Client: What surface of the target does this binder cover?

Consultant: The target is a bacterial phage protein, and the covered surface is mostly helical, rich in leucine, phenylalanine and methionine, with some charged residues. An 84-residue minibinder meets it through helices 1 and 4. All the structures and binding outcomes we discuss are computed, not measured.

Client: Here is the target sequence: MNFDDQLHRYFGVRDVDALTPDALAAGIEHMRVDFGLETDGRRRFALWSLMFLLGDAPDLDEAFADPADRDAARDFMEMMERAEGDGD

And here is the starting binder, our first reference: SKKKQLKMIILYFAFIFRFMNPNMDEKDKKIMKQLDELEKQVDDLTDDEIVKKMDSIVDQVDGSDDIVQILIIAYKVKVYLVLN

This is the structural model for those sequences.
């Protein structure tokens, strides 16, 4: 499956320039459904990280049963928080 | 502000790319080196220069893996949202 097909699958657009707020919200919801059905740990983490980047990720306790995956996600979240410059 | 968010996107991409590729080949290691170098240069570049360099790096990534395609989607969508 190529990039344009995946973009269309999630967001209903074949070009990022066509994104609307409604398309974005629908895409995030689609990702949430796929995350709930996904069993491969790497795909689950990738989907979670994408939803996190877009501002609407599931809680770590709900998202990951494996403690190692939760720790990796927590480390990622802490890294992203530091990069945002909360350290006034 | 846009520069901080672009730096976040670079860090995001590098972290996830490394996490998903624990056994990096030589091409993947070269991609990681370029991401590290760009991250260090962010403060010296304009927003447009950062995006162009990042796009060039992302174009080198082998997108045949569905997991990597998710990462590339994340990058492109987030950059679009930052710039718009």
């Amino acid at each position: 499956m190529n990039f344009d097909d995946q973009l269309h699958r999630y967001f209903g657009v074949r070009d990022v320039d066509a994104l609307t707020p409604d398309a974005l919200a629908a895409g995030i919801e689609h990702m949430r459904v796929d995350f709930g059905l996904e069993t491969d740990g790497r795909r689950r983490f990738a989907l979670w990280s994408l939803m996190f980047l877009l501002g609407d990720a599931p809680d770590l306790d709900e998202a990951f049963a494996d403690p190692a995956d939760r720790d990796a996600a927590r480390d990622f979240m802490e890294m992203m928080e530091r990069a945002e410059g909360d350290g006034d | 502000s846009k520069k901080k968010q672009l730096k976040m996107i670079i860090l995001y991409f590098a972290f996830i790319f490394r996490f998903m590729n624990p056994n990096m080949d030589e091409k993947d290691k070269k991609i990681m080196k370029q991401l590290d170098e760009l991250e260090k240069q962010v403060d010296d570049l304009t927003d447009d220069e950062i995006v162009k360099k990042m796009d060039s790096i992302v174009d080198q990534v082998d997108g045949s893996d569905d997991i990597v395609q998710i990462l590339i989607i994340a990058y492109k969508v987030k950059v679009y949202l930052v710039l718009n």

Binder Ile72, on helix 4, rests against target Phe3. Would Ile72Tyr hurt the binder's grip?

Consultant: No, binding is predicted to hold steady. Tyrosine meets the same Phe3, so the larger ring seems to add nothing. The reference stays, since only an improvement replaces it.

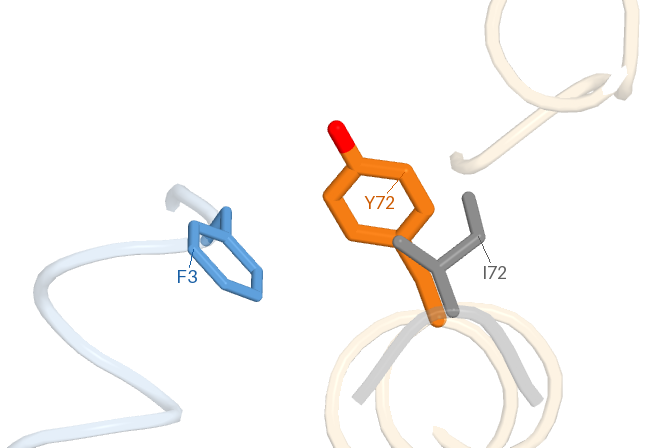
Ile72Tyr beside target Phe3, with the old side chain gray, the new one orange and the target's residue blue. These views use one predicted model apiece and draw its polar contacts as dashes; the text follows the consensus of the predictions, so the two can differ.

Client: Binder Lys76 also leans on target Phe3. Would you keep Lys76Glu or drop it?

Consultant: Either way; predicted binding doesn't shift, so lysine stays. Glutamate still touches Phe3, which suggests that the side chain's carbon stem matters more here than its charge.

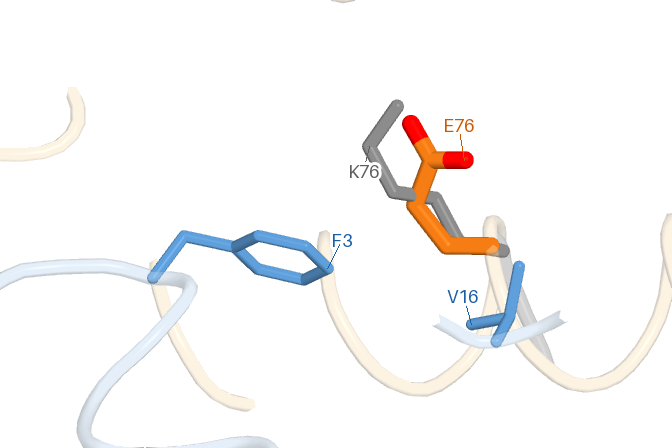
Lys76Glu with target Phe3 and Val16.

Client: Binder Ala74, on helix 4, contacts target Leu50. I'm deciding whether to order Ala74Ile. Does it bind better or worse than the reference?

Consultant: Neither, it's predicted to be about the same. Isoleucine reaches target Met31 and Leu54 as well as Leu50, but binder Tyr12 loses its hydrogen bond and packing with target Ser49. The gains and losses may cancel.

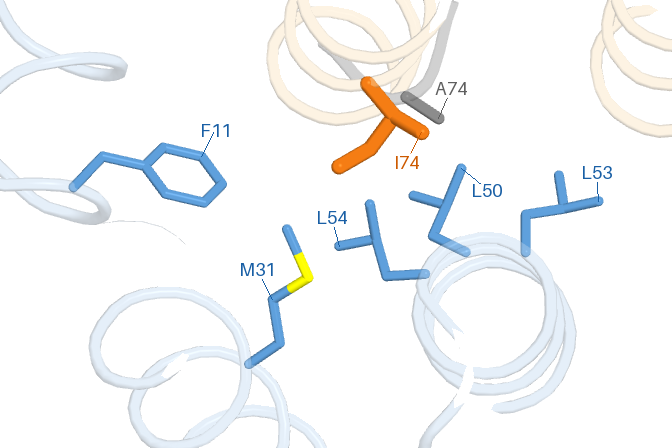
Ala74Ile among target Met31, Leu50, Leu53 and Leu54.

Client: Binder Val77, a turn further along, sits against target Phe11. Is the binder improved by Val77Ala?

Consultant: It appears not; modelled binding worsens. Alanine only grazes target Leu19, Leu24 and Leu54, and the hydrogen bond from binder Tyr80 moves from the backbone of target Asp17 to that of Leu19. A methyl group is probably too small for this greasy patch.

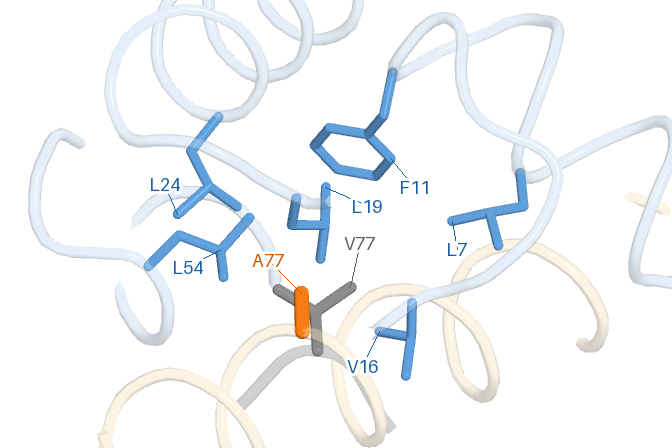
Val77Ala with target Phe11, Leu19, Leu24 and Leu54.

Client: On helix 1, binder Leu11 just brushes target Met79 and Ala83. Could Leu11Phe weaken the interaction?

Consultant: Unlikely; it is expected to stay similar. The ring settles against target Met79, Met80 and Ala83, but binder Met8 loses target Ala83, and binder Phe15 and Ile16 lose target Phe45. Even with some gains elsewhere, contact seems merely redistributed.

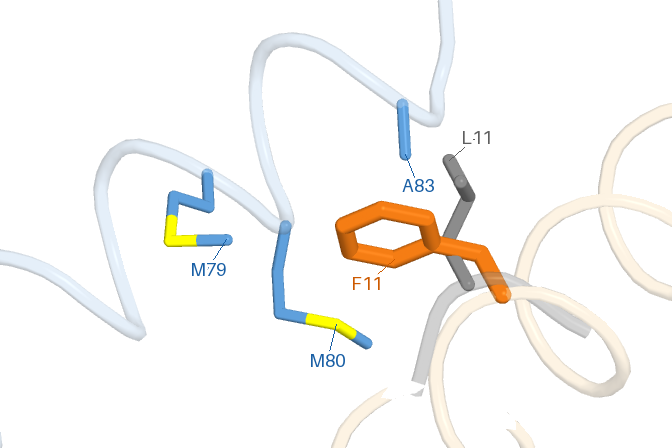
Leu11Phe with target Met79, Met80 and Ala83.

Client: Binder Gln69, early in helix 4, touches target Met1 and hydrogen-bonds to its backbone and to target Gln6. Would Gln69Asn hurt the grip?

Consultant: No, computed binding holds steady. The shorter amide keeps only the bond to Met1, while binder Asp66 picks up a bond to target Gln6, which may compensate.

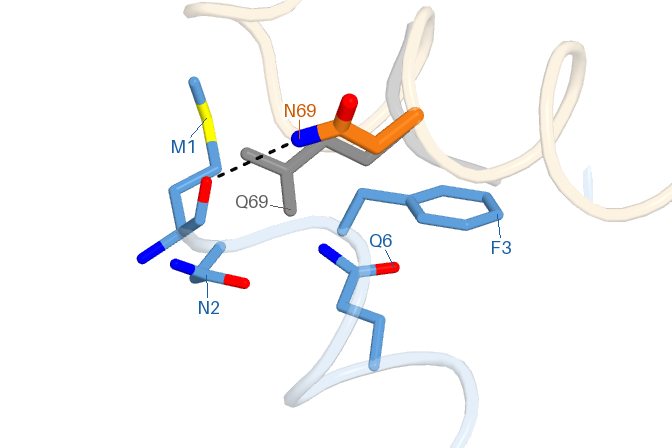
Gln69Asn near target Met1, Asn2, Phe3 and Gln6.

Client: So binder Gln69 remains, bonded to target Met1 and Gln6. Would you keep Gln69Ser or drop it?

Consultant: Either way; the prediction doesn't shift. Serine keeps the bond to Gln6 and gives up Met1. Together with the previous round, this suggests that neither of glutamine's bonds is essential by itself.

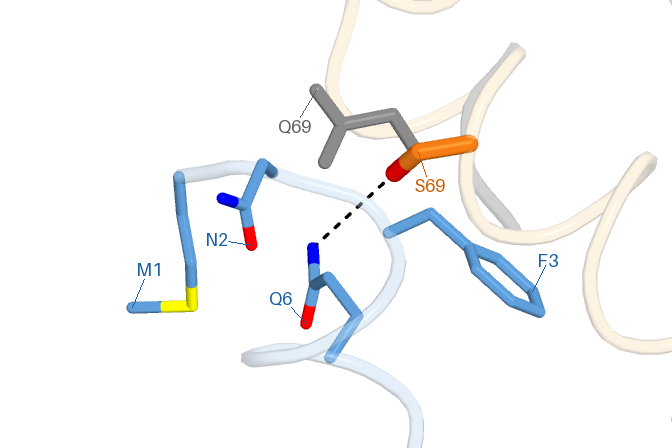
Gln69Ser near target Met1, Asn2, Phe3 and Gln6.

Client: Back to binder Ala74, against target Leu50. If I order Ala74Gly, does it bind better or worse than the reference?

Consultant: Better; predicted binding improves greatly, and this becomes the reference. Glycine itself hardly reaches target Leu50 and Leu53. Elsewhere, binder Leu11 gains target Met79, binder Phe15 gains target Asp75, and the backbone of binder Asp66 bonds to target Gln6, though binder Tyr12 loses its bond to target Ser49. Removing the methyl may let the helices settle differently. Simple crowding doesn't explain it, because isoleucine is tolerated.

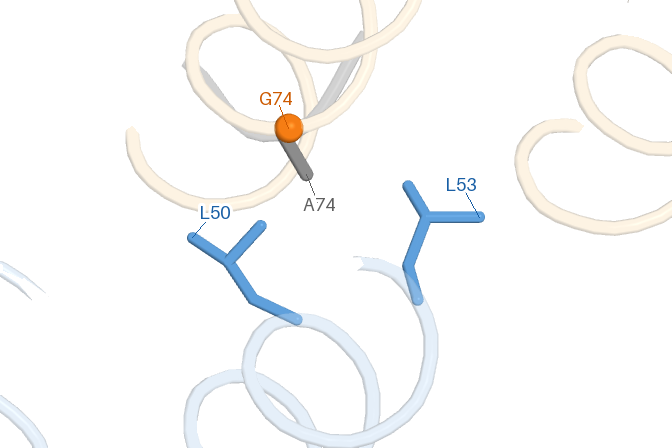
Ala74Gly opposite target Leu50 and Leu53.

Client: Binder Tyr12, on helix 1, now lies against target Ser49, Leu53, Phe76 and Met80. Is the binder improved by Tyr12Leu?

Consultant: It appears not; modelled binding worsens sharply. Leucine keeps only Leu53 and Phe76, and binder Met20 loses its backbone hydrogen bond to target Arg42. Tyrosine makes no hydrogen bond to the target in this reference, so its value probably lies in the broad ring spanning the patch.

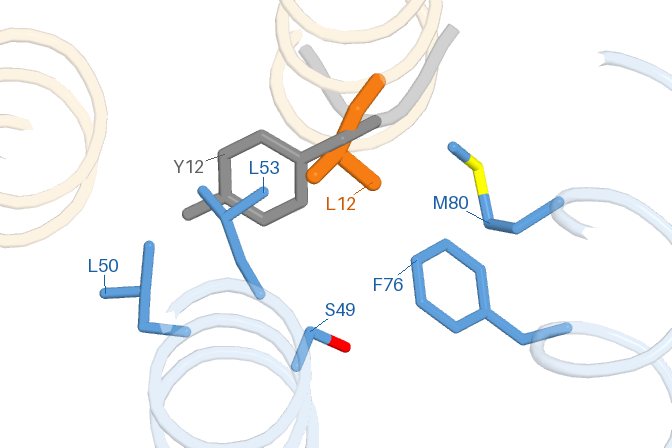
Tyr12Leu with target Ser49, Leu53, Phe76 and Met80.

Client: Binder Ile73, on helix 4, nestles against target Phe3, Gln6 and Leu7. Could Ile73Trp weaken the interaction?

Consultant: Yes, it is predicted to weaken it severely. Tryptophan keeps Phe3 and Leu7 and extends to target Phe11, Met31 and Leu50. However, binder Asp66 and Gln69 lose their hydrogen bonds to target Gln6 and Met1, respectively. The bulky ring may wedge the target's N-terminal segment away, despite touching more residues.

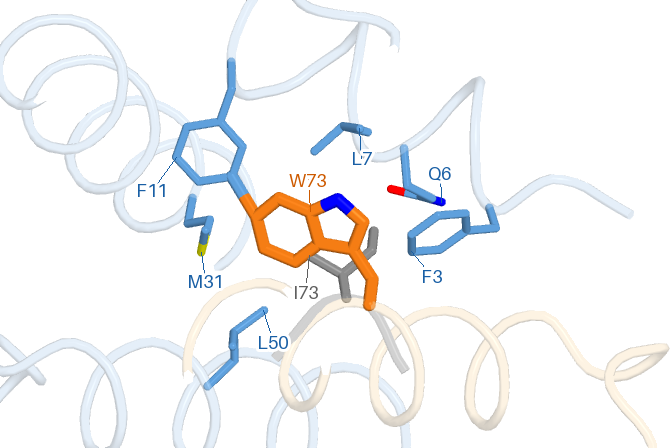
Ile73Trp among target Phe3, Gln6, Leu7, Phe11, Met31 and Leu50.

Client: Binder Phe19, on helix 1, covers target Phe45 and Ala72. Would Phe19Ser hurt the grip?

Consultant: Yes, it is expected to weaken binding. Serine finds no lasting contact with the target, and the backbone bond from binder Met20 to target Arg42 goes too. A small polar group probably leaves that hydrophobic surface uncovered.

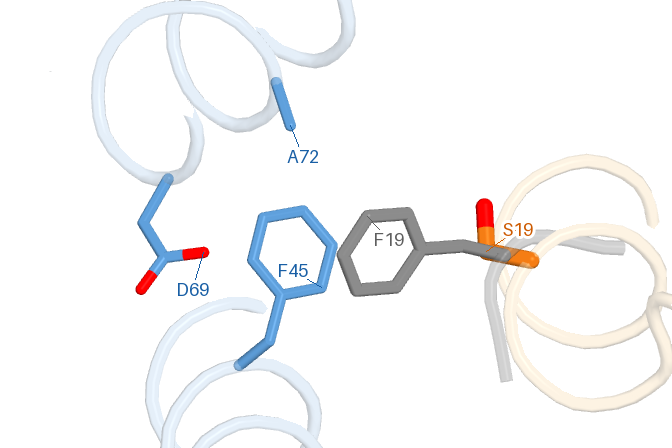
Phe19Ser with target Phe45, Asp69 and Ala72.

Client: Binder Ile72 still rests on target Phe3. Would you keep Ile72Thr or drop it?

Consultant: Either way; computed binding doesn't move, so isoleucine stays. Threonine touches Phe3 too, while binder Asp66 trades its bond to target Gln6 for a salt bridge with target Arg43. With tyrosine also tolerated, this looks like an undemanding position.

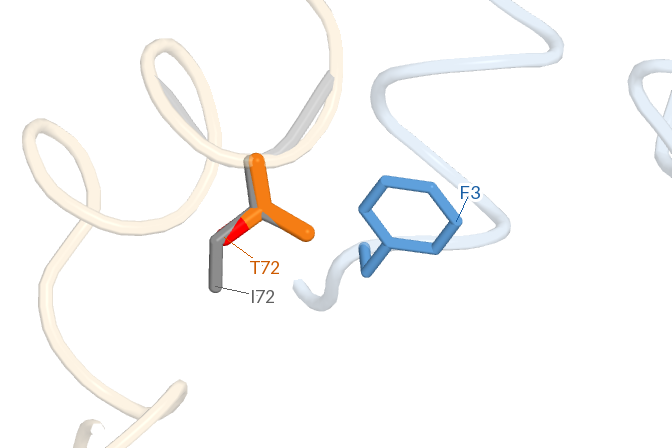
Ile72Thr beside target Phe3.

Client: Binder Ile67, near the start of helix 4, lies along target Arg42 and Arg43. I'm considering ordering Ile67Met. Is it better or worse than the reference?

Consultant: Worse; predicted binding drops. Methionine meets the same arginines, and target Gln6 loses its bond to binder Asp66 but gains packing from binder Gln69. These contacts don't clearly explain the drop.

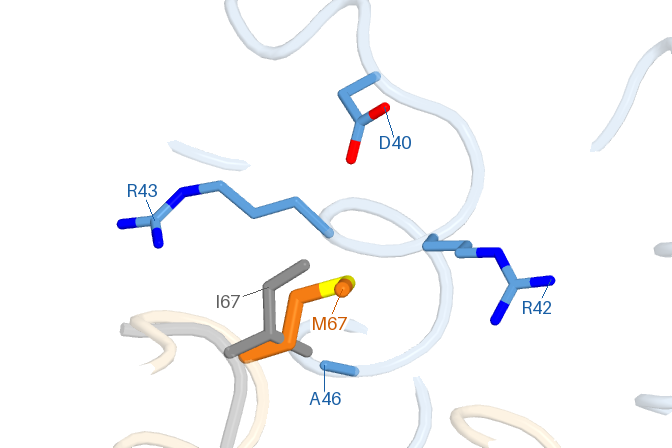
Ile67Met with target Asp40, Arg42, Arg43 and Ala46.

Client: Binder Gly74 only skims target Leu50 and Leu53. Is the binder improved by Gly74Lys?

Consultant: It appears not; predicted binding is far worse. The complex has no reliable modelled arrangement, so there are no new contacts to describe. Plausibly, a long, charged side chain cannot be buried against these leucines, whereas nonpolar isoleucine can.

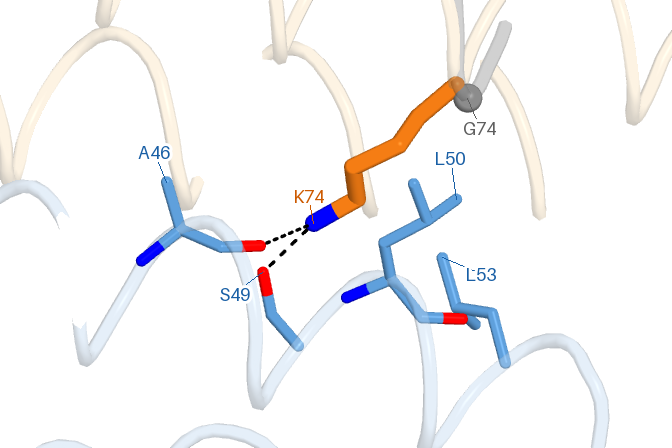
Gly74Lys with target Ala46, Ser49, Leu50 and Leu53.

Client: Binder Phe15, on helix 1, contacts target Phe45, Asp75, Phe76 and Met79. Could Phe15Tyr weaken the interaction?

Consultant: Yes, the prediction is that it does. Tyrosine adds a hydrogen bond to the backbone of target Ala72 but loses Asp75, and binder Lys4 lets go of target Glu84. The new bond may not repay the cost of stripping water from the hydroxyl and fitting it in.

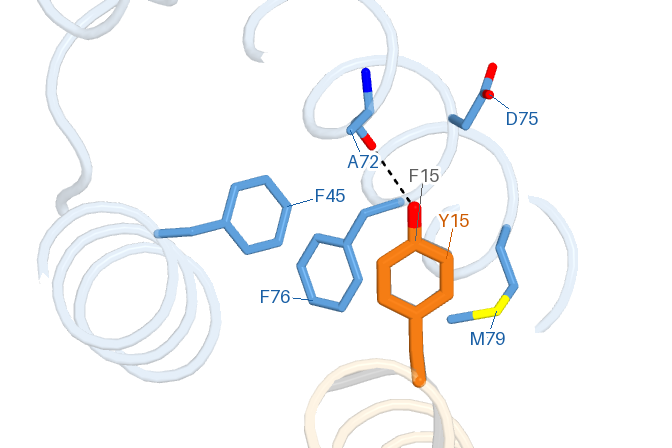
Phe15Tyr among target Phe45, Ala72, Asp75, Phe76 and Met79.

Client: Next door, binder Ile16 touches target Phe45, Ser49 and Phe76. Would Ile16Leu hurt the grip?

Consultant: Yes, modelled binding weakens. Leucine keeps Phe45 and Ser49 but not Phe76, and binder Phe15 loses target Asp75. Leucine and isoleucine are the same size, so the position of the branch is the likely cause.

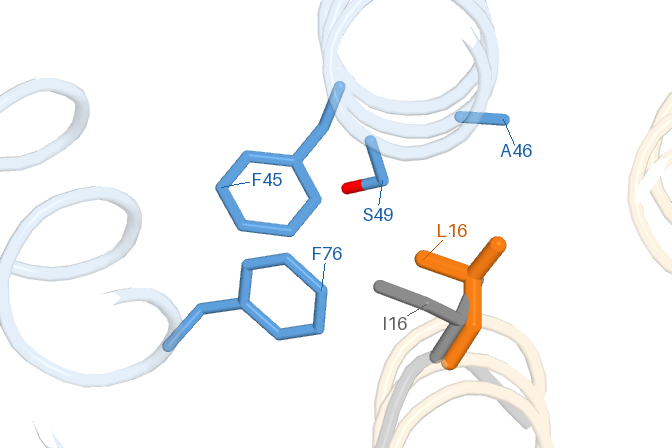
Ile16Leu with target Phe45, Ala46, Ser49 and Phe76.

Client: With binder Ile16 still against target Phe45, Ser49 and Phe76, would you keep Ile16Val or drop it?

Consultant: Keep it; predicted binding improves, and it joins Gly74 in the reference. Valine touches only Phe45, but binder Phe15 gains target Ala72, binder Ile73 gains target Phe11, and binder Asp65 forms a salt bridge with target Arg42. Binder Ile70 does lose target Leu50. Valine keeps isoleucine's branch near the backbone with less bulk, which may help other residues seat. It also lacks the contact with target Phe76, so that loss alone is unlikely to explain the leucine round.

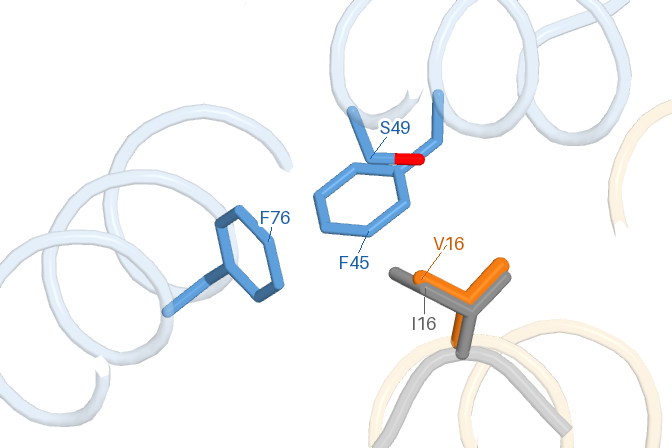
Ile16Val with target Phe45, Ser49 and Phe76.

Client: Binder Ile67 still lies along target Arg42 and Arg43. Before I order Ile67Gln, does it bind better or worse than this reference?

Consultant: Neither, it's predicted to be about the same, so isoleucine stays. Glutamine contacts both arginines, although binder Asp65 loses its salt bridge. A hydrophobic side chain seems optional here. The contacts don't say why methionine fares worse, and the two rounds use different references.

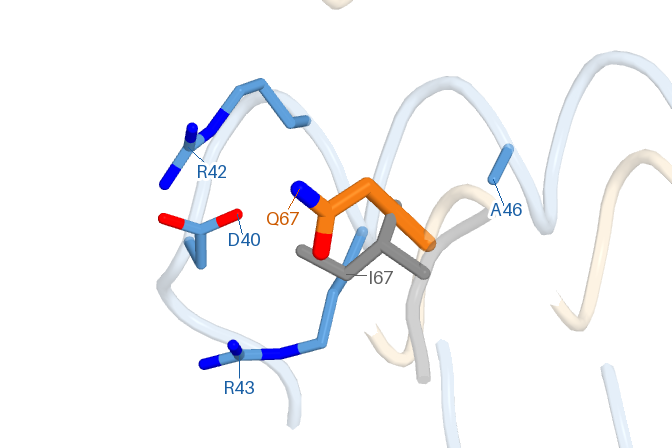
Ile67Gln with target Asp40, Arg42, Arg43 and Ala46.

Client: Which design comes out best overall?

Consultant: The Ala74Gly/Ile16Val variant, which is predicted to bind far better than the start and has a confidently modelled interface. Its sequence is: SKKKQLKMIILYFAFVFRFMNPNMDEKDKKIMKQLDELEKQVDDLTDDEIVKKMDSIVDQVDGSDDIVQILIIGYKVKVYLVLN

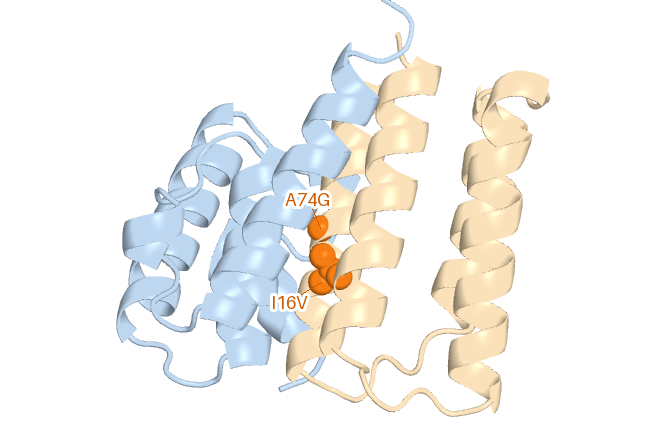
The whole Ala74Gly/Ile16Val complex, with the target pale blue, the binder pale orange and the changed side chains as orange spheres.

Client: So what does this target want from a binder?

Consultant: The predictions favor a closely fitted, mostly hydrophobic face on two helices. On binder helix 1, aromatic rings carry the interface: Tyr12, Phe15 and Phe19 cover the surface around target Phe45, Phe76, Met79 and Met80, with a compact valine preferred at position 16. On binder helix 4, they favor medium aliphatic side chains at Ile73 and Val77, and glycine at 74, opposite target Leu50 and Leu53.

Binder positions 11, 69, 72 and 76 tolerate the mutations tried, and 67 accepts isoleucine or glutamine. The predictions argue against removing the rings at binder positions 12 and 19, shrinking 77, adding a hydroxyl at 15, and placing leucine at 16 or methionine at 67. Tryptophan at 73 and lysine at 74, like leucine at 12, are especially costly. Overall, they favor fit over bulk: both improvements come from smaller side chains, accompanied by new contacts elsewhere on the binder.